Client: The target is an L,D-TPase catalytic domain-containing protein from Nostoc: MASSMAKETPIYSAVVSTDTRSEVNQTVSTSPSTPSNIIQPQETVNKKYLLLNLSDRRVYVYKDGKLQASYPVAIGRSGWETPTGTFAVINMEQNPIWQNPFTQEIIPAGSQNPLGVAWIGFLSNGGAEIGFHGTTNEKLIGQAVSHGCVRMRNQDILKLYQQVTIGMPVKVVP

The starting minibinder is: MSKKEKIEKLKKESKEIYEKAEKLLKENGLDGEFDMFLDYLNDYAEYGYLENLEEAEEALEELEEQYKILKEIIQ

This is the structural model for those sequences.
Amino acid sequence: MASSMAKETPIYSAVVSTDTRSEVNQTVSTSPSTPSNIIQPQETVNKKYLLLNLSDRRVYVYKDGKLQASYPVAIGRSGWETPTGTFAVINMEQNPIWQNPFTQEIIPAGSQNPLGVAWIGFLSNGGAEIGFHGTTNEKLIGQAVSHGCVRMRNQDILKLYQQVTIGMPVKVVP
Amino acid sequence: MSKKEKIEKLKKESKEIYEKAEKLLKENGLDGEFDMFLDYLNDYAEYGYLENLEEAEEALEELEEQYKILKEIIQ
């Protein structure tokens, strides 16, 4: 009985907004978002980020303001748009295992796994997760066909995986 | 009926089942919560026909089983 890797479904329990605290803070922040957008003297955090441009159907890897790579993607279809905004990588896994939420069946990594060869998650909303993942059908790359997730050719997501770390910003624009 | 014609018929049937599942989830306000499950079903509806008749038949059977389970849970 192969239960040693019974995938501990992490309790992605009902996570609503991460900032549920309402703070009454009368100190006006003087950090405007406009004039100092590139000057961060104490912050040497990785200036690498992902830009997902839904109009382009492409994800771009930037480092220190310079484009490093880009890859075509499939995105959410009309009525199921990939959410726009600023997110961060929250989890990632190569050769992921997927659990069917209705049957509880565990689908191992391989040709029948809808995640393909890798997963990079950036949004978790009430049991639904959105992220970049591989695919079993690379003919659909470049189209708006998913229900919110971002599909990549398997070779491309492996390259992206090597460039991404937990906490890395993910900007999604129209 | 040729193999090609059988595959196209199975593709149409699979697409119809997928669309019913999508509609059922949407009508119950669950569409956003089950995005990956819907992507999983769509892969069967679109992918299984590209290779051969046996895979197309297996894809349809899987879609039918998943849709049946979905109905039992929701309805």

What is the site like?

Consultant: Mostly loops, offering aromatic rings such as W80, W98, F102 and H147, aliphatic side chains such as L115 and L140, and the positive charges of R77 and R151. The helical binder has 75 residues, so every higher number belongs to the target. All structures and effects on binding here are computed from a model's assessment of the interface, not measured.

Client: What does the first trial, D35->Q, do?

Consultant: It is predicted to be advantageous. The starting design has no reliable placement on the target, whereas Q35, in the binder's second helix, now rests against H147. A longer, neutral side chain may suit that spot better than aspartate. This becomes the working design.

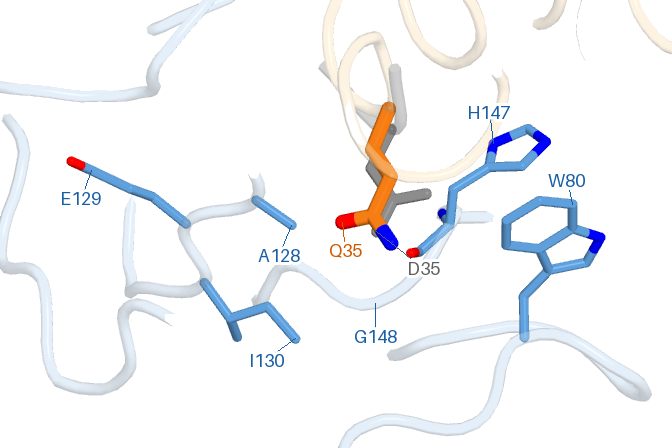
D35->Q near target E129, I130 and H147, with the old side chain gray, the new one orange and target residues blue. These views use one predicted model apiece and draw its polar contacts as dashes; only those that persist from model to model count as bonds in the text.

Client: And F34->I + M36->N?

Consultant: That pair is predicted to be damaging. F34 lies against P101 and F102, and M36 sits among W98, P114, L115 and H133; the variant has no dependable pose. Lost hydrophobic contact is a plausible cause, though neither mutation is isolated.

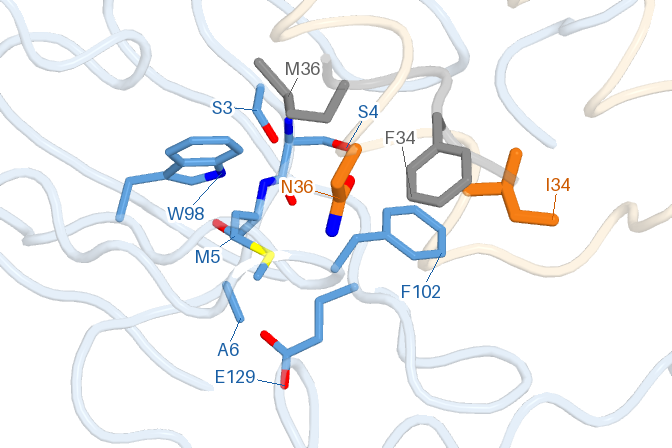
F34->I + M36->N, with target W98, F102 and E129.

Client: What about F37->I?

Consultant: The prediction is that it is damaging. The F37 ring, on the second helix, meets W98, N100, P101 and F102. With isoleucine the binder cannot be placed reliably, suggesting that this patch needs a broad ring as well as hydrophobicity.

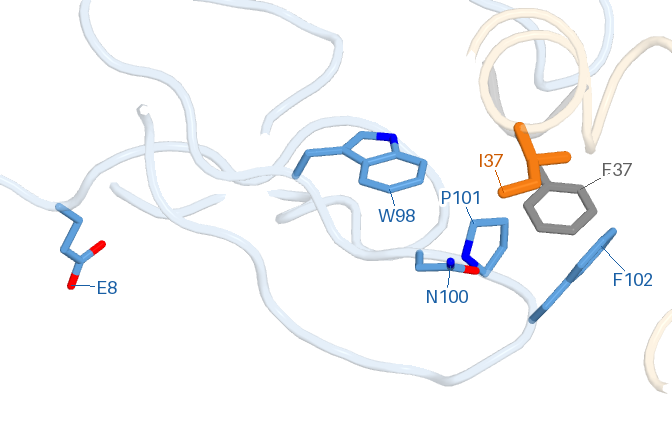
F37->I beside target W98, N100, P101 and F102.

Client: How does M36->I + N42->Q fare?

Consultant: It is predicted to be strongly advantageous, and both mutations enter the working design. I36 keeps methionine's contacts with W98, P114 and L115, exchanging H133 for W119. Farther along the helix, N42 only grazes R77, V145 and H147, while Q42 hydrogen-bonds to R151 and the V145 backbone. Binder E33 also gains contact with G127. Glutamine's extra reach and isoleucine's branched shape could both contribute.

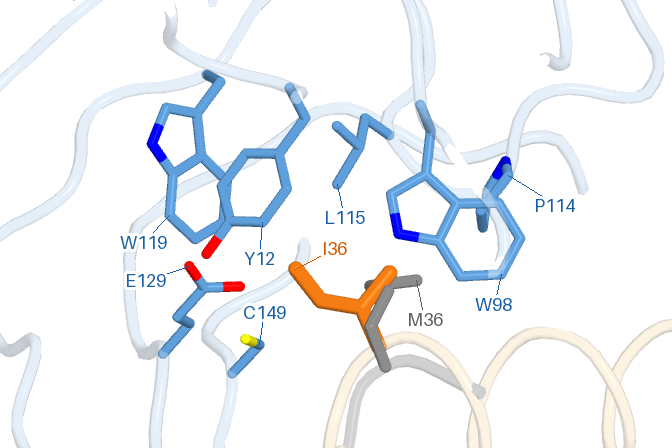
M36->I among target W98, P114, L115 and W119.

Client: What happens with G32->E + I36->N + I73->K?

Consultant: This is predicted to be severely damaging. Loop residue G32 hardly meets the target, and E32 adds a hydrogen bond to N125. K73, in the third helix, touches F102 as isoleucine does. N36, however, loses P114 and W119. A polar amide in that hydrophobic pocket is a likely cost, but the other mutations may share the blame.

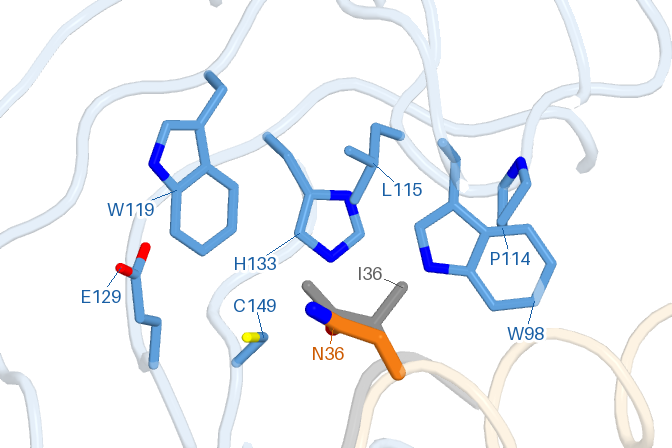
I36->N, with target W98, P114, L115 and W119.

Client: And Q35->Y + Q42->E?

Consultant: Together they are predicted to be highly damaging. Q35 touches A128 and H147; tyrosine keeps H147, reaches C149 and hydrogen-bonds to the backbones of E129 and I130. E42 trades glutamine's bonds to V145 and R151 for a salt bridge with R77, while binder Y18 loses R77 and H147. The new contacts apparently fail to repay those lost.

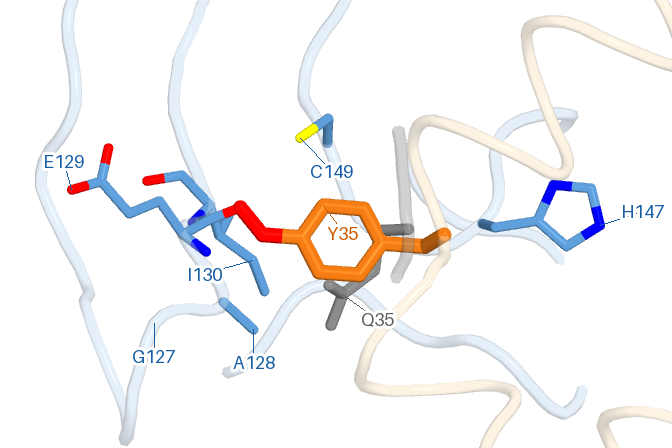
Q35->Y near target E129, I130, H147 and C149.

Client: What does Q42->Y do alone?

Consultant: It is predicted to be damaging. Tyrosine leans on L140 and V145 but gives up the hydrogen bonds to R151 and the V145 backbone. As a single mutation, it suggests that these polar links are worth more here than added bulk.

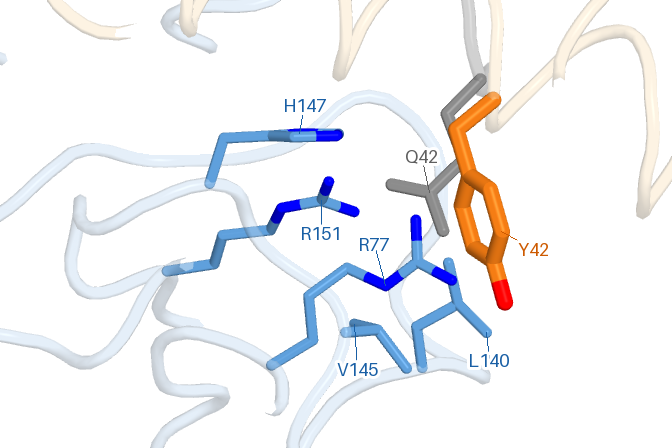
Q42->Y beside target L140, V145 and R151.

Client: And F37->A?

Consultant: Alanine is predicted to be very damaging. It still touches W98, P101 and F102 but loses N100, and a methyl group probably leaves much of the ring's space unfilled. New contacts with F102 from binder L41 and Q66 do not compensate.

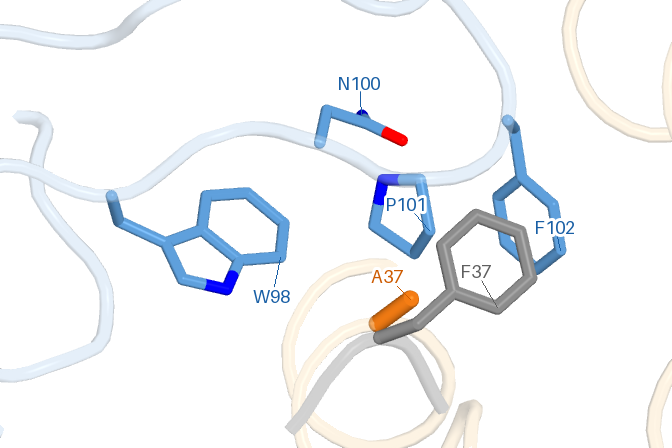
F37->A, with target W98, N100, P101 and F102.

Client: How about G32->I + L38->H + Y40->D?

Consultant: The combination is predicted to be severely damaging. In the working design, G32 skims W80 and A128, L38 rests against W80 and H147, and Y40 covers W98 and P114. The variant finds no convincing pose. Making the second helix's contact face more polar may be responsible, as may losing the loop's flexible glycine.

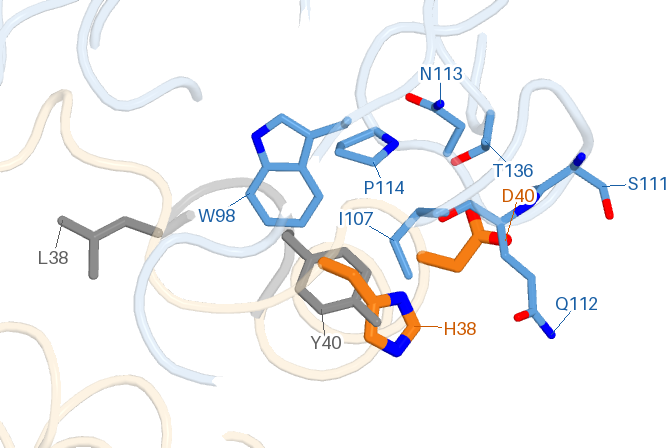
L38->H + Y40->D overlaid on the earlier design's pose, with target W98, I107 and P114.

Client: What comes of I36->T + L70->I?

Consultant: This trial is predicted to be damaging. T36 hydrogen-bonds to W98 and keeps L115, but loses isoleucine's contacts with P114 and W119. Position 70 touches F102 either way. The binder shifts, and its D39 loses S146 and a bond to the H147 backbone. This fits a hydrophobic preference at position 36, without isolating it.

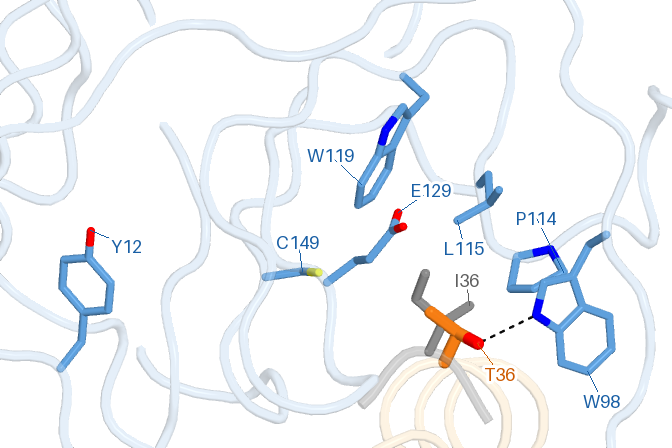
I36->T among target W98, P114, L115 and W119.

Client: And Y18->L + F34->Y + N52->K?

Consultant: These are predicted to be advantageous, so the working design takes all three. In the first helix, L18 gives up tyrosine's hydrogen bonds to R77 and H147 and only brushes H147. Y34 keeps phenylalanine's contacts with P101 and F102, and loop position 52 has no lasting target contact either way. Binder Q42 gains contact with H147, but the contacts do not clearly explain the improvement.

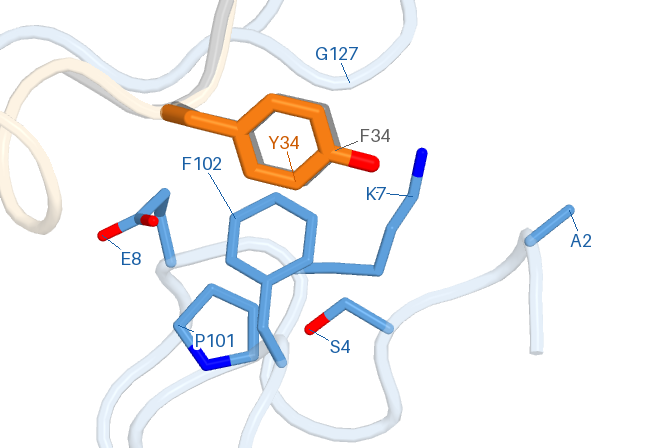
F34->Y near target P101, F102 and G127.

Client: What about D31->R + Q42->Y + Y47->I?

Consultant: That set is predicted to be highly damaging. R31 keeps aspartate's contact with W80 and adds a bond to the G79 backbone. Y42 again forfeits glutamine's hydrogen bonds, and I47 loses tyrosine's contacts with N137 and L140. The pose moves, and binder I36 parts from W119. Losing anchors at this end of the second helix may unsettle the rest.

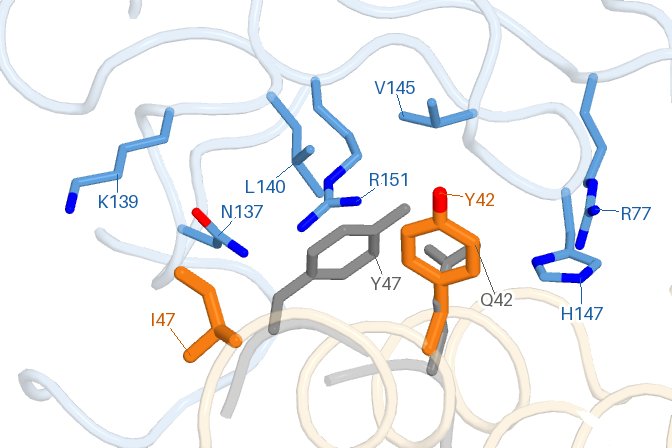
Q42->Y + Y47->I, with target N137, L140, V145 and R151.

Client: How does I36->N + D39->E + Y40->D do?

Consultant: It is predicted to be severely damaging, leaving no trustworthy pose. I36 and Y40 normally supply hydrophobic contact around W98 and P114, while D39 hydrogen-bonds to H147 and forms a salt bridge with R151. Glutamate keeps that charge but may be too long for the arrangement. Its effect cannot be separated from the two polar replacements.

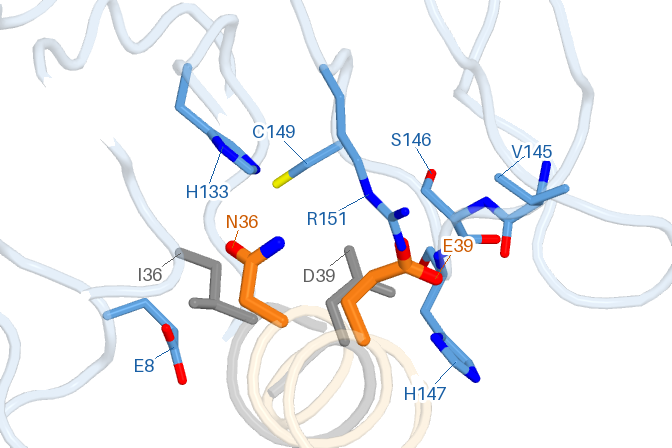
I36->N + D39->E overlaid on the earlier design's pose, with target S146, H147, C149 and R151.

Client: And L70->M + I73->V?

Consultant: The pair is predicted to be advantageous and joins the working design. Both third-helix positions touch F102 before and after, and binder L25 gains contact with W80. A flexible methionine beside a smaller valine may let the helices settle more snugly, though neither can be credited alone.

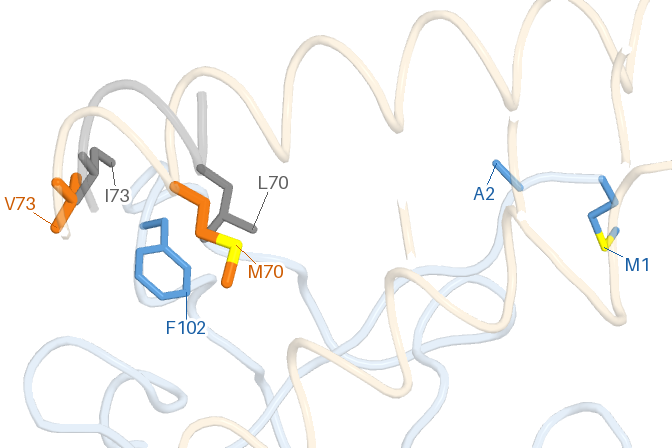
L70->M + I73->V beside target F102.

Client: What is the effect of D31->L + I69->N?

Consultant: It is predicted to be strongly damaging. L31 makes fuller contact with W80 than aspartate does, but N69 scarcely reaches F102 and T103, where isoleucine sits closely. The binder shifts, losing the contact between its L25 and W80 and the backbone hydrogen bond between its Y34 and G127. Weaker hydrophobic cover on F102 may contribute.

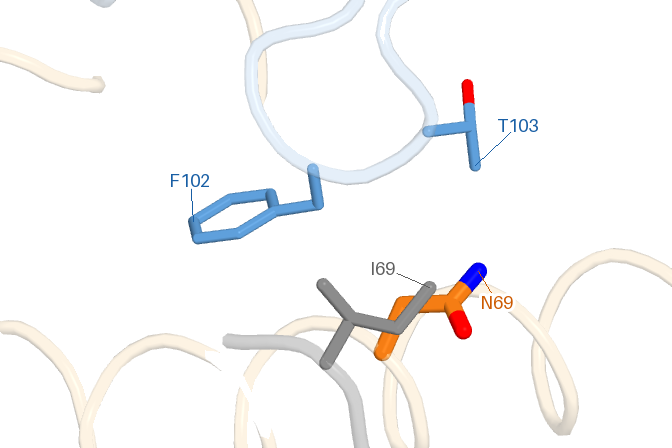
I69->N, with target F102 and T103.

Client: And L38->Y + Y49->V?

Consultant: Those mutations are predicted to be damaging. L38 bridges W80 and H147, whereas tyrosine meets S146 and H147 and leaves W80. Neighboring binder residue D39 picks up H133 but loses S146 and its bond to the H147 backbone. Loop position 49 makes no persistent target contact in either form, so crowding at 38 is a reasonable guess.

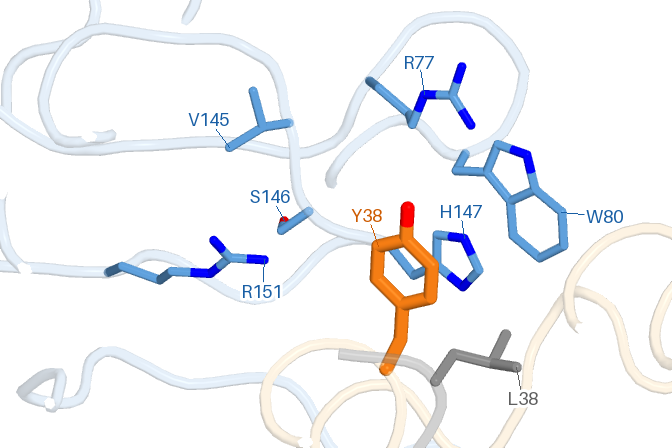
L38->Y near target W80, S146 and H147.

Client: What about Q42->N + V73->I?

Consultant: Restoring these starting residues is predicted to be damaging. The shorter N42 loses the hydrogen bonds to V145 and R151 and only grazes its neighbors. I73 still touches F102, but binder L25 loses W80. A new salt bridge from binder D43 to R151 does not offset this. Reach again seems important at 42, though position 73 may matter too.

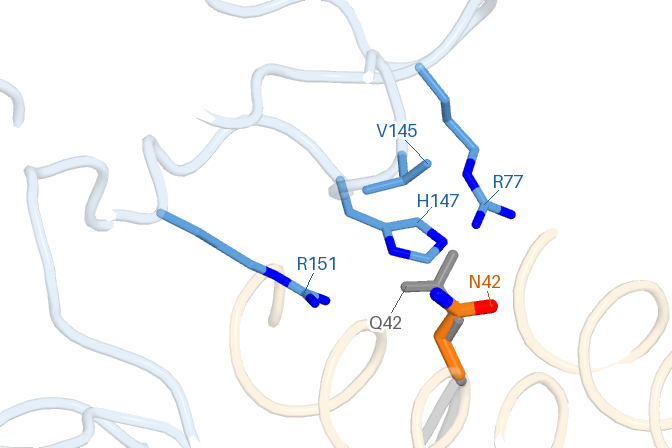
Q42->N beside target R77, V145, H147 and R151.

Client: How does E22->V + E33->N + E46->D fare?

Consultant: This trial is predicted to be damaging. E22 and E46 both form salt bridges with R77; V22 retains only W80, and D46 merely brushes L140. N33 moves a hydrogen bond from the G127 backbone to that of A128. Binder Q42 gains a bond to R77 and loses the one to V145. Depriving R77 of its acidic partners is a plausible cause.

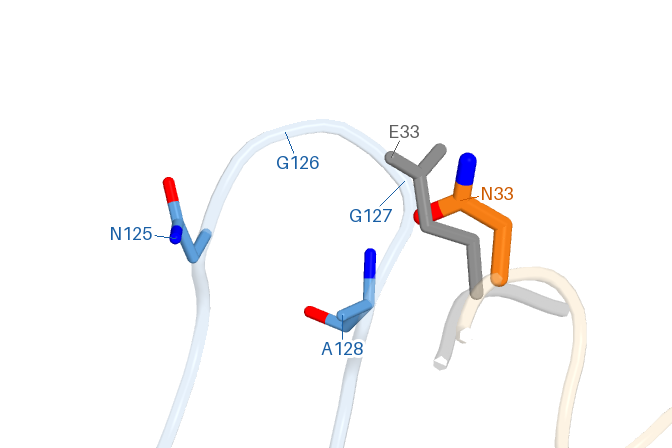
E33->N, with target N125, G126, G127 and A128.

Client: Which design is best overall?

Consultant: The working design carrying Y18->L + F34->Y + D35->Q + M36->I + N42->Q + N52->K + L70->M + I73->V. Relative to the start, this set is predicted to be strongly advantageous, with a confidently modelled interface.

Its sequence is: MSKKEKIEKLKKESKEILEKAEKLLKENGLDGEYQIFLDYLQDYAEYGYLEKLEEAEEALEELEEQYKIMKEVIQ

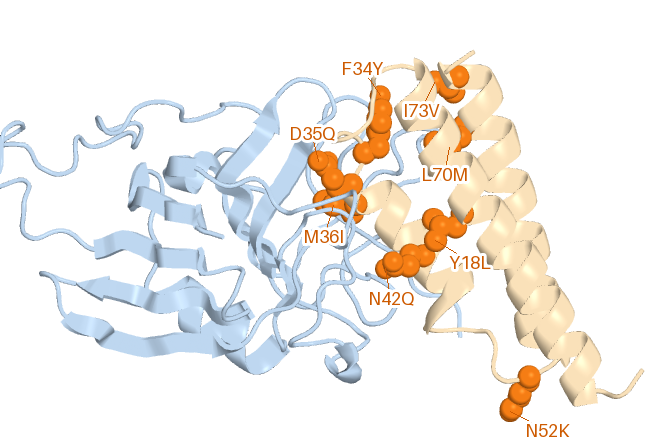
The whole final complex, with the target pale blue, the binder pale orange and side chains that differ from the start as orange spheres.

Client: So what does this target want from a binder?

Consultant: The predictions favor a second helix that combines hydrophobic fit with well-placed polar groups. Its hydrophobic anchors are isoleucine at 36 against W98, L115 and W119, phenylalanine at 37 between W98 and F102, leucine at 38 by W80 and H147, and tyrosines at 40 and 47. Its polar anchors are glutamine at 35 beside H147, aspartate at 39 for H147 and R151, and glutamine at 42, long enough to reach V145 and R151. Single mutations support the choices at 35, 37 and 42; the others rest on combined mutations and contacts.

Around that helix, the predictions favor glutamates at 22 and 46 for R77, an aromatic ring at 34, and hydrophobic residues at 69, 70 and 73 around F102. They argue against polar replacements at 36 or 69, aspartate at 40, losing the ring at 37, and trading the glutamine at 42 for something shorter or bulkier, even when new contacts appear.